# Side-chain replacements in a minibinder against a DUF4189 domain-containing protein

The target is a DUF4189 domain-containing protein from an uncultured Haemophilus species. Its site combines a nonpolar N-terminal segment with a loop and the lysine-rich helix that follows it.

Target sequence: PPILEFPNWWSVIAYNPQNGAFGYGEGSMIKPAQNKALKDCELASNDANKQHCQIVIEANHDCVALATGDSPGKYAAVRNSRVKRAEAEQEALAACKTNSANCSITFSACEK

Starting minibinder, 67 residues: VEAYIDRDGRVTLDRDGGDDPVSFSATAPDDYDLAREFYAIASNPDLTDEEYDAQAEDFLRRLEARR

Predicted structure:
Amino acid sequence: PPILEFPNWWSVIAYNPQNGAFGYGEGSMIKPAQNKALKDCELASNDANKQHCQIVIEANHDCVALATGDSPGKYAAVRNSRVKRAEAEQEALAACKTNSANCSITFSACEK
Amino acid sequence: VEAYIDRDGRVTLDRDGGDDPVSFSATAPDDYDLAREFYAIASNPDLTDEEYDAQAEDFLRRLEARR
């Protein structure tokens, strides 16, 4: 049988725009990465709000970034095909600032 | 079902909220078919969250029964 190979590395952010909770998952397998992100977002949310957790970005072999603004509904998540975390963060900040006066990076990650 | 695979190919599964994780190695000869089976489930982008949870749970129960 063929050698098992891991050609993918997924990075997934889930976010709850009602309260600002987020979760992150990564790995070679898309479903566990999504599951980890959603479950962490749900654990950070209360029971009344956990159903609002949704995947806002997923990327394969890319960087992802999440910026949040003045309220939980003012956010941006991006991915880019570049290997530099700072570029993804700047893109997320720029996107977040189109609808919020104050934005900061809440999370970012690149494939290792 | 929570799952991850580390850099050395070790797969760890744990039920949501569980404290009894099960591990096997994608590179170990004795676990190769298990790793292939789970990887096919976990890497299938066409599964809904509910389908993944059901298939991953079924896999975990079968794994536990073999031990």

All structures and outcomes here are computed predictions, and none has been measured. Each mutant is built from and compared with the baseline, the best design up to that point. Replacements always refer to the binder.

## The nonpolar patch and the adjoining helix

The A26V replacement enlarges a loop alanine that only grazes target L4 and F6. Its predicted effect on binding, relative to the baseline, is to reduce it. The mutant cannot be placed on the target with confidence, and the replacement is dropped. Valine might seem suited to these nonpolar neighbours, but its branched side chain may fit the loop poorly.

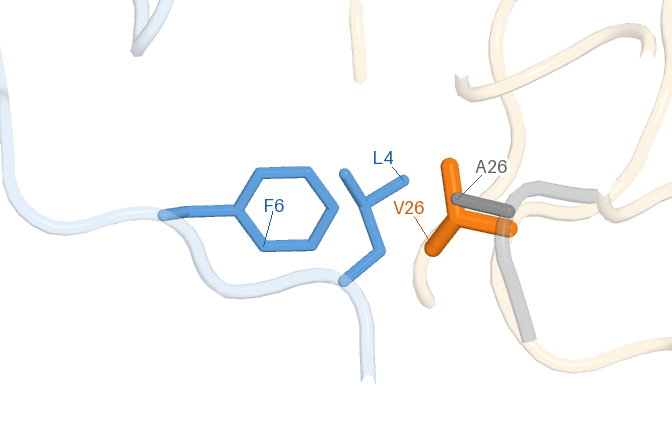
A26V is laid onto the baseline pose near target L4 and F6, with the old side chain in gray, the new one in orange and target residues in blue. These views use one predicted model apiece and draw its polar contacts as dashes; some don't hold up in repeat predictions, and the text doesn't count them.

Y52L replaces a tyrosine in the binder's second helix that rests against target K31, P32 and N35. Modeling suggests that the binder loses much of its affinity. No reliable pose emerges, and the tyrosine stays. Leucine probably cannot reproduce the broad, flat surface that the ring offers to the proline and its neighbours.

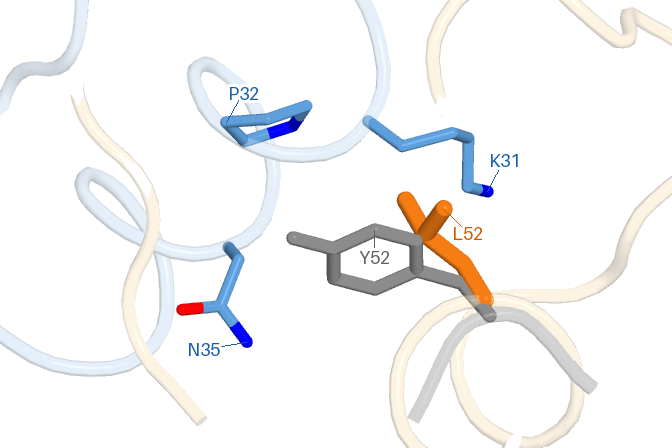
Y52L is overlaid on the baseline pose beside target K31, P32 and N35.

The next mutant combines F38R, at a first-helix residue touching target M29, with D53E, at a second-helix residue that brushes target N35. It is predicted to stick far worse than the baseline. Its placement is uncertain, and neither replacement is kept. A positive charge in place of a nonpolar ring is the likelier cause, although the two changes are not separated.

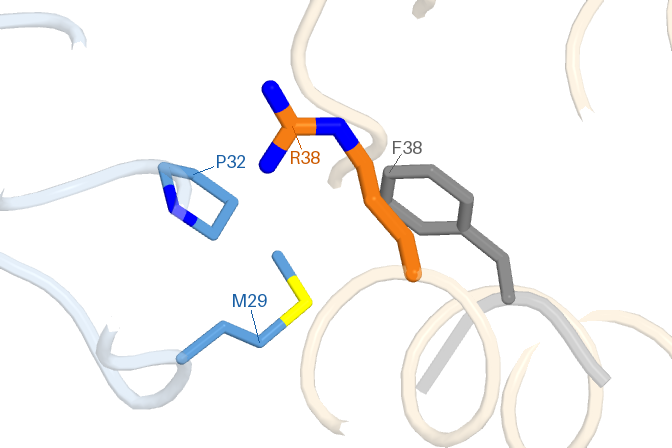
F38R is shown on the baseline pose with target M29 and P32.

## The strands and the margins of the site

D6A, D16W and R36Y are introduced together. Binder D6, in the first strand, has no stable contact with the target. D16, in a loop, lies just within reach of target N35 and K39, and R36, in the first helix, skims target L4. The combination is predicted to render the binder far more potent at binding, and it becomes the baseline.

The backbone of binder A6 now hydrogen-bonds to target S28, and W16 lies against target K36 and K39. Binder Y36 covers target P1, P2 and L4 and hydrogen-bonds to the P2 backbone. Elsewhere, binder E2 gains a salt bridge to target K36 and Y4 meets target E26, while Y32 loses target I3 and L4, and F38 loses target M29. Aromatic rings suit both prolines and lysine stems, which may explain the gain, but no single replacement can be credited.

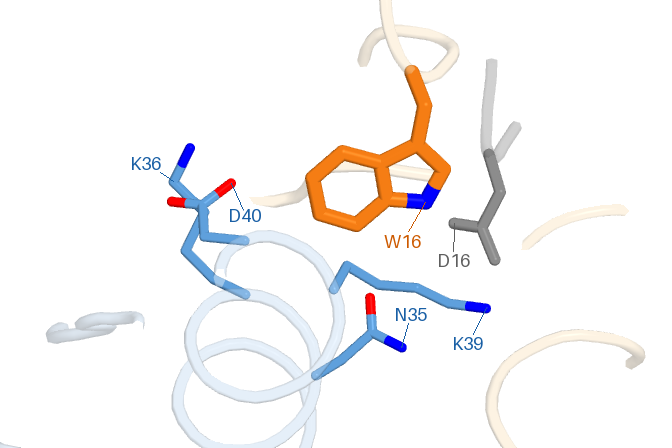
D16W is shown with target N35, K36, K39 and D40.

I5V shortens a first-strand residue that touches target F6, S28, M29 and P32 and forms backbone hydrogen bonds with S28. The predicted effect is to improve binding, and this mutant becomes the baseline. Valine keeps all these contacts except the one with P32, while binder Y36 no longer lies against target P2. The remaining contacts do not explain the gain, though a smaller side chain that still favors a strand may seat more easily.

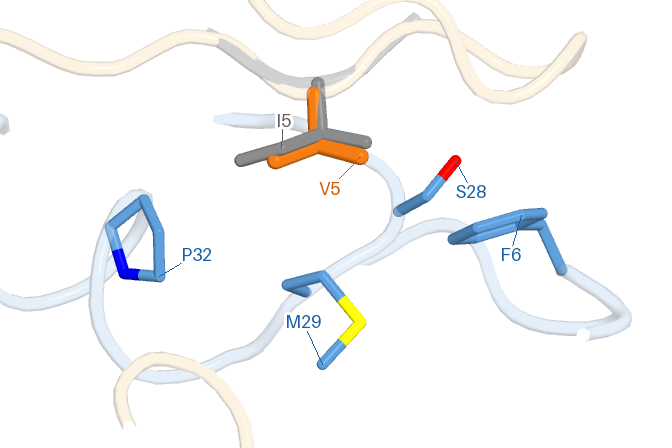
I5V is shown among target F6, S28, M29 and P32.

G9M adds a long side chain to a second-strand glycine that makes only glancing contact with target F6. In the model, the binder loses a great deal of affinity. No dependable complex is obtained, so the glycine is retained. Methionine may crowd the interface, or the neighbouring turn may need the backbone freedom of glycine.

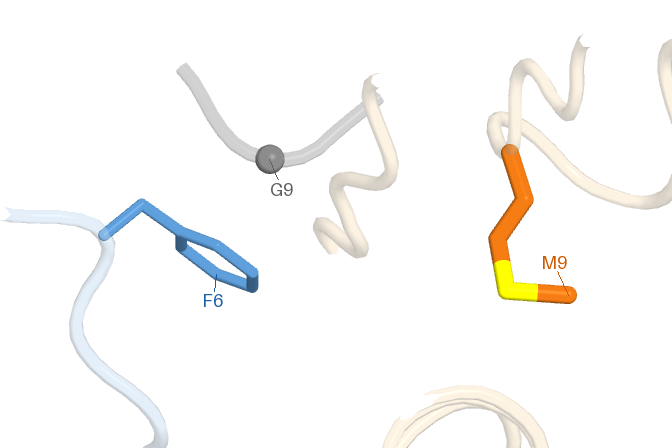
G9M is superimposed on the baseline pose next to target F6.

## Around the start of the target helix

A3V and A42P alter two alanines. Binder A3, in the first strand, touches target P32, while A42, in the first helix, touches target M29 and P32 and shares a backbone hydrogen bond with target K31. The binder bearing both is expected to stick far worse than the baseline. It has no well-defined pose and is set aside. Proline could distort the helix and valine could crowd target P32, and either might account for the loss.

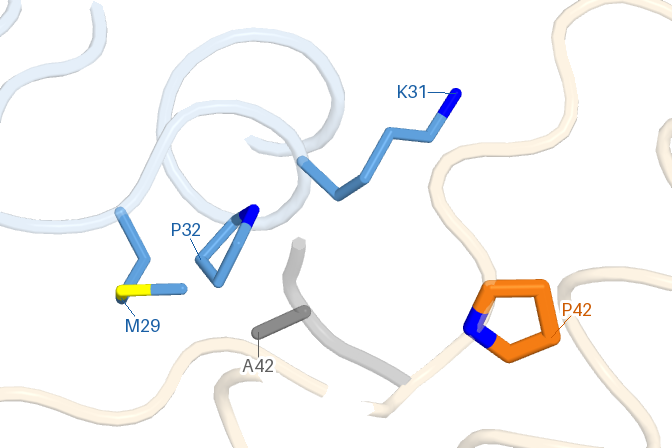
A42P is placed on the baseline pose with target M29, K31 and P32.

A42F alone puts a large ring at that same position against target M29, K31 and P32. It renders the binder less potent in the prediction and is not kept. Phenylalanine preserves the contacts of alanine, but the pose shifts. Binder R7 reaches target P7, and Y32 and A35 meet target P2, while E2 loses its salt bridge to target K36 and A3 leaves target P32. The extra bulk apparently displaces the binder, suggesting that this position needs a small residue.

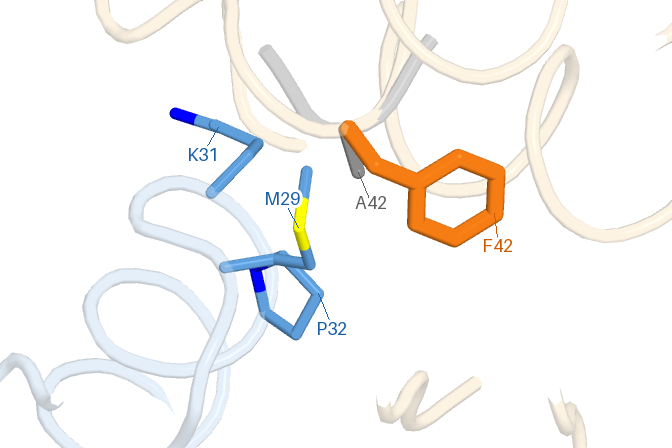
A42F is shown against target M29, K31 and P32.

## Binder loops and the charged rim

R7F is paired with G9M. Binder R7, in a loop, lies against target W9 and E111 and forms a salt bridge with the latter, while G9 lightly touches target F6. The pair is predicted to reduce binding sharply. The mutant yields no credible pose and is discarded. Phenylalanine cannot form the salt bridge, but G9M alone already causes a large predicted loss, so the cost of R7F remains unknown.

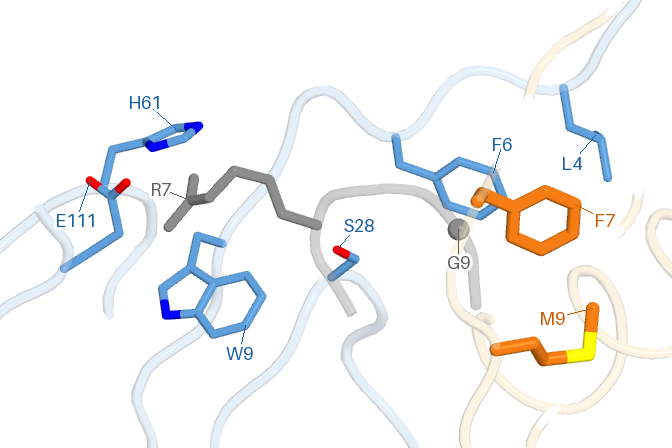
R7F and G9M are laid onto the baseline pose with target L4, F6, W9, S28, H61 and E111.

F38M and L47A change a helix residue that now touches target P32 and a loop residue whose backbone hydrogen-bonds to target K31. Modeling suggests a large loss of affinity. The binder's position is unresolved, and both original residues stay. Alanine could make the same backbone bond, so the loss may reflect weaker support for the loop, removal of the ring at position 38, or both.

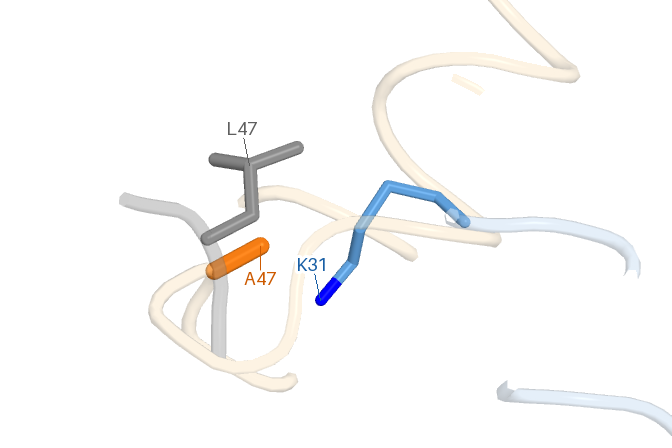
L47A is overlaid on the baseline pose near target K31.

A6D restores the original aspartate where the binder's backbone bonds to target S28, and P45R replaces a loop proline with no persistent target contact. This mutant is predicted to stick better than the baseline and takes its place.

Binder R45 lies along target I30 and forms a salt bridge with target E58. Binder D6 keeps the bond to target S28, showing that it does not require alanine. Binder Y39 gains contact with target F6 as V5 and A26 lose it, and Y36 leaves target P1. The new charge pair is a plausible source of the gain, though P45R is not tested alone.

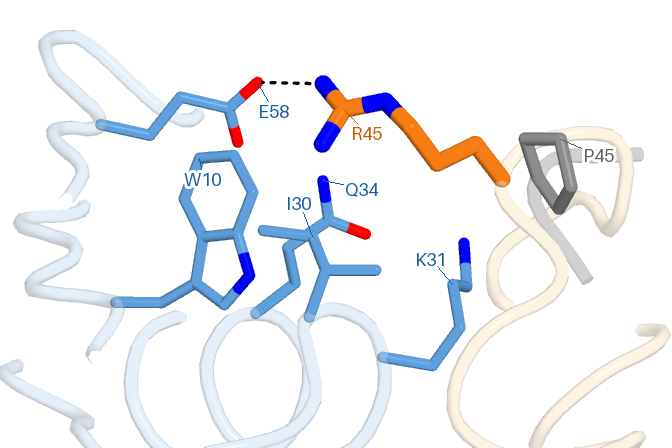
P45R is shown with target W10, I30, K31, Q34 and E58.

D14T, W16D and R61D form one mutant. Binder W16 rests against target K36 and K39, whereas D14 in the second strand and R61 in the second helix make no lasting target contact. The replacements leave the binder neither more nor less potent in the model, and the baseline stands. Binder D16 forms a salt bridge with target K39, and the backbone of binder V1 hydrogen-bonds to the same lysine. Binder T14 and D61 remain out of contact.

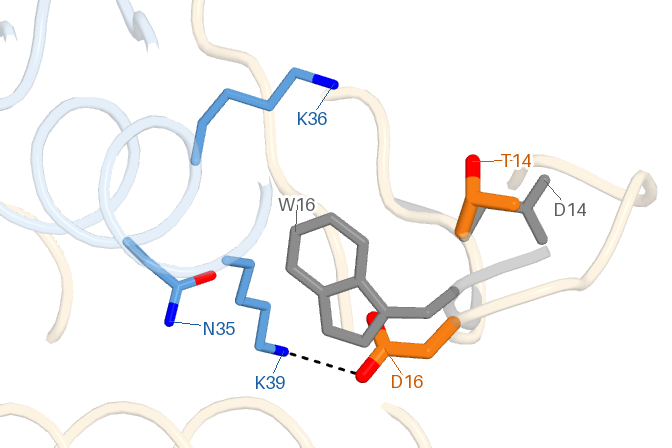
W16D and D14T are shown with target N35, K36 and K39.

W16D by itself removes the ring lying against target K36 and K39. Its predicted effect on binding is essentially nil, and the tryptophan stays. Aspartate touches target K39 and forms a salt bridge with it, and the bond from binder V1 appears again. Pairing with the lysine's charge seems to be worth about as much as covering the lysine stems.

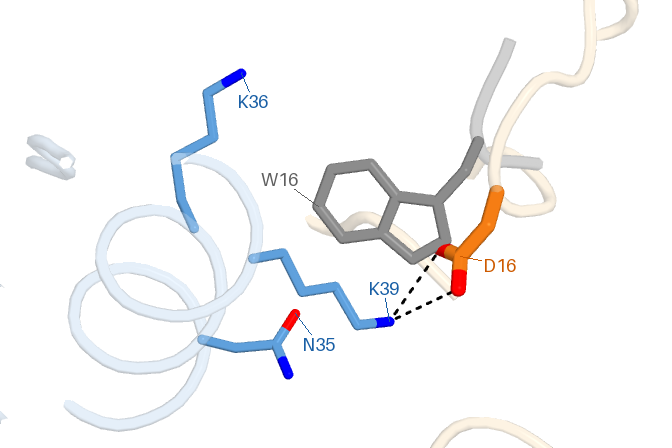
W16D is shown beside target N35, K36 and K39.

E2I, R7L and I41D are combined. Binder E2 and R7 form salt bridges with target K36 and E111, respectively, and I41, in the first helix, is in marginal contact with target K31. Modeling suggests a steep fall in affinity. No trustworthy pose is found, and none of the three is kept. The mutant removes two charge pairs and puts a charge at a nonpolar helix position, any of which could contribute.

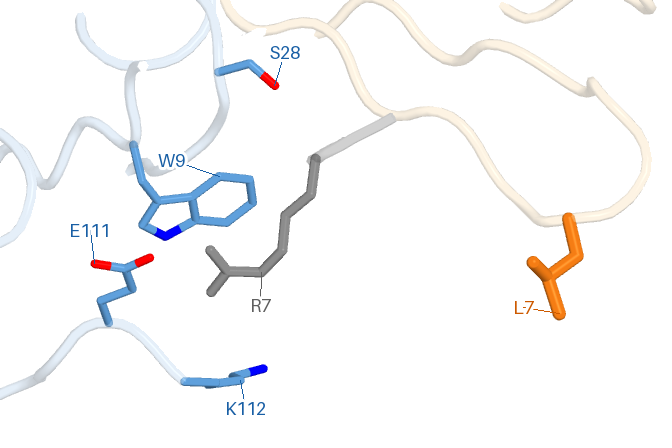
R7L is placed on the baseline pose with target W9, S28, E111 and K112.

W16D, at the contact with target K36 and K39, is next paired with R61D, away from the interface. This binder is expected to stick about as well as the baseline, which remains unchanged. Binder D16 and V1 again engage target K39, and D61 makes no steady contact. The charge at position 61 appears to matter little.

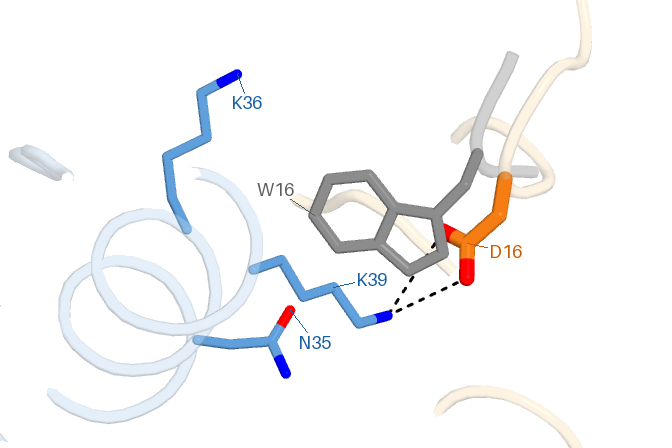
W16D from this double mutant is shown with target N35, K36 and K39.

## The binder's second helix

Y52N puts a small polar side chain in place of the ring against target K31, P32 and N35. It is predicted to render the binder far less potent. The complex cannot be modelled with confidence, and the tyrosine is retained. Since nonpolar leucine and polar asparagine both fare poorly, the size and shape of the ring are probably what matter.

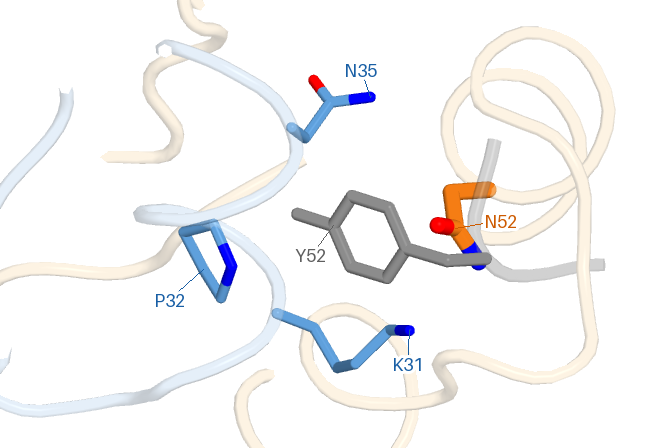
Y52N is superimposed on the baseline pose with target K31, P32 and N35.

## What the predictions favor

The best design carries I5V, D16W, R36Y and P45R. It is predicted to bind far better than the starting design, and its interface is modelled with confidence.

Final sequence: VEAYVDRDGRVTLDRWGGDDPVSFSATAPDDYDLAYEFYAIASNRDLTDEEYDAQAEDFLRRLEARR

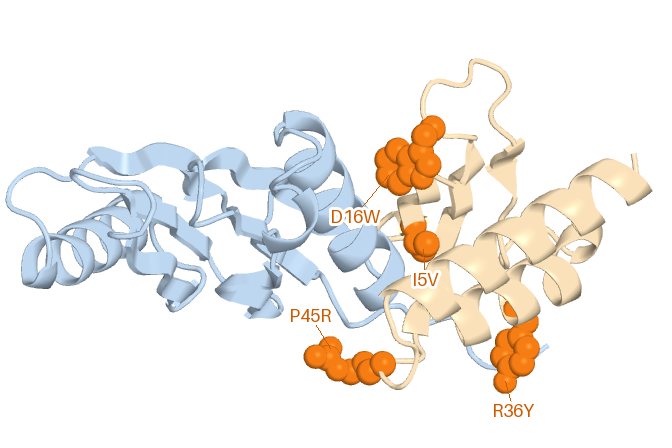
The final complex has the target in pale blue, the binder in pale orange and the side chains that differ from the start as orange spheres.

The predictions favor a close, largely nonpolar fit around target M29, K31 and P32. The clearest preferences are tyrosine at binder position 52, alanine at 42, and valine over isoleucine at 5, where the backbone bonds to target S28. Binder A3, F38, Y39 and the backbone of L47 complete this centre. Binder Y32 covers the target's N-terminal segment. Binder Y36 arrives with a large predicted gain but has no steady contact in the final model, so its role is uncertain.

At the rim, the favored design matches charges. Binder E2, D49 and D53 pair with target K36, K31 and K39, respectively, and binder R7 and R45 pair with target E111 and E58, although none of these pairs is tested alone. Binder position 16 accepts either tryptophan or aspartate. The replacements to avoid are those that add bulk at binder G9, A26 or A42 or remove the ring of Y52. Evidence from combined mutants also argues, less firmly, against replacing F38 or stripping the rim of its charges.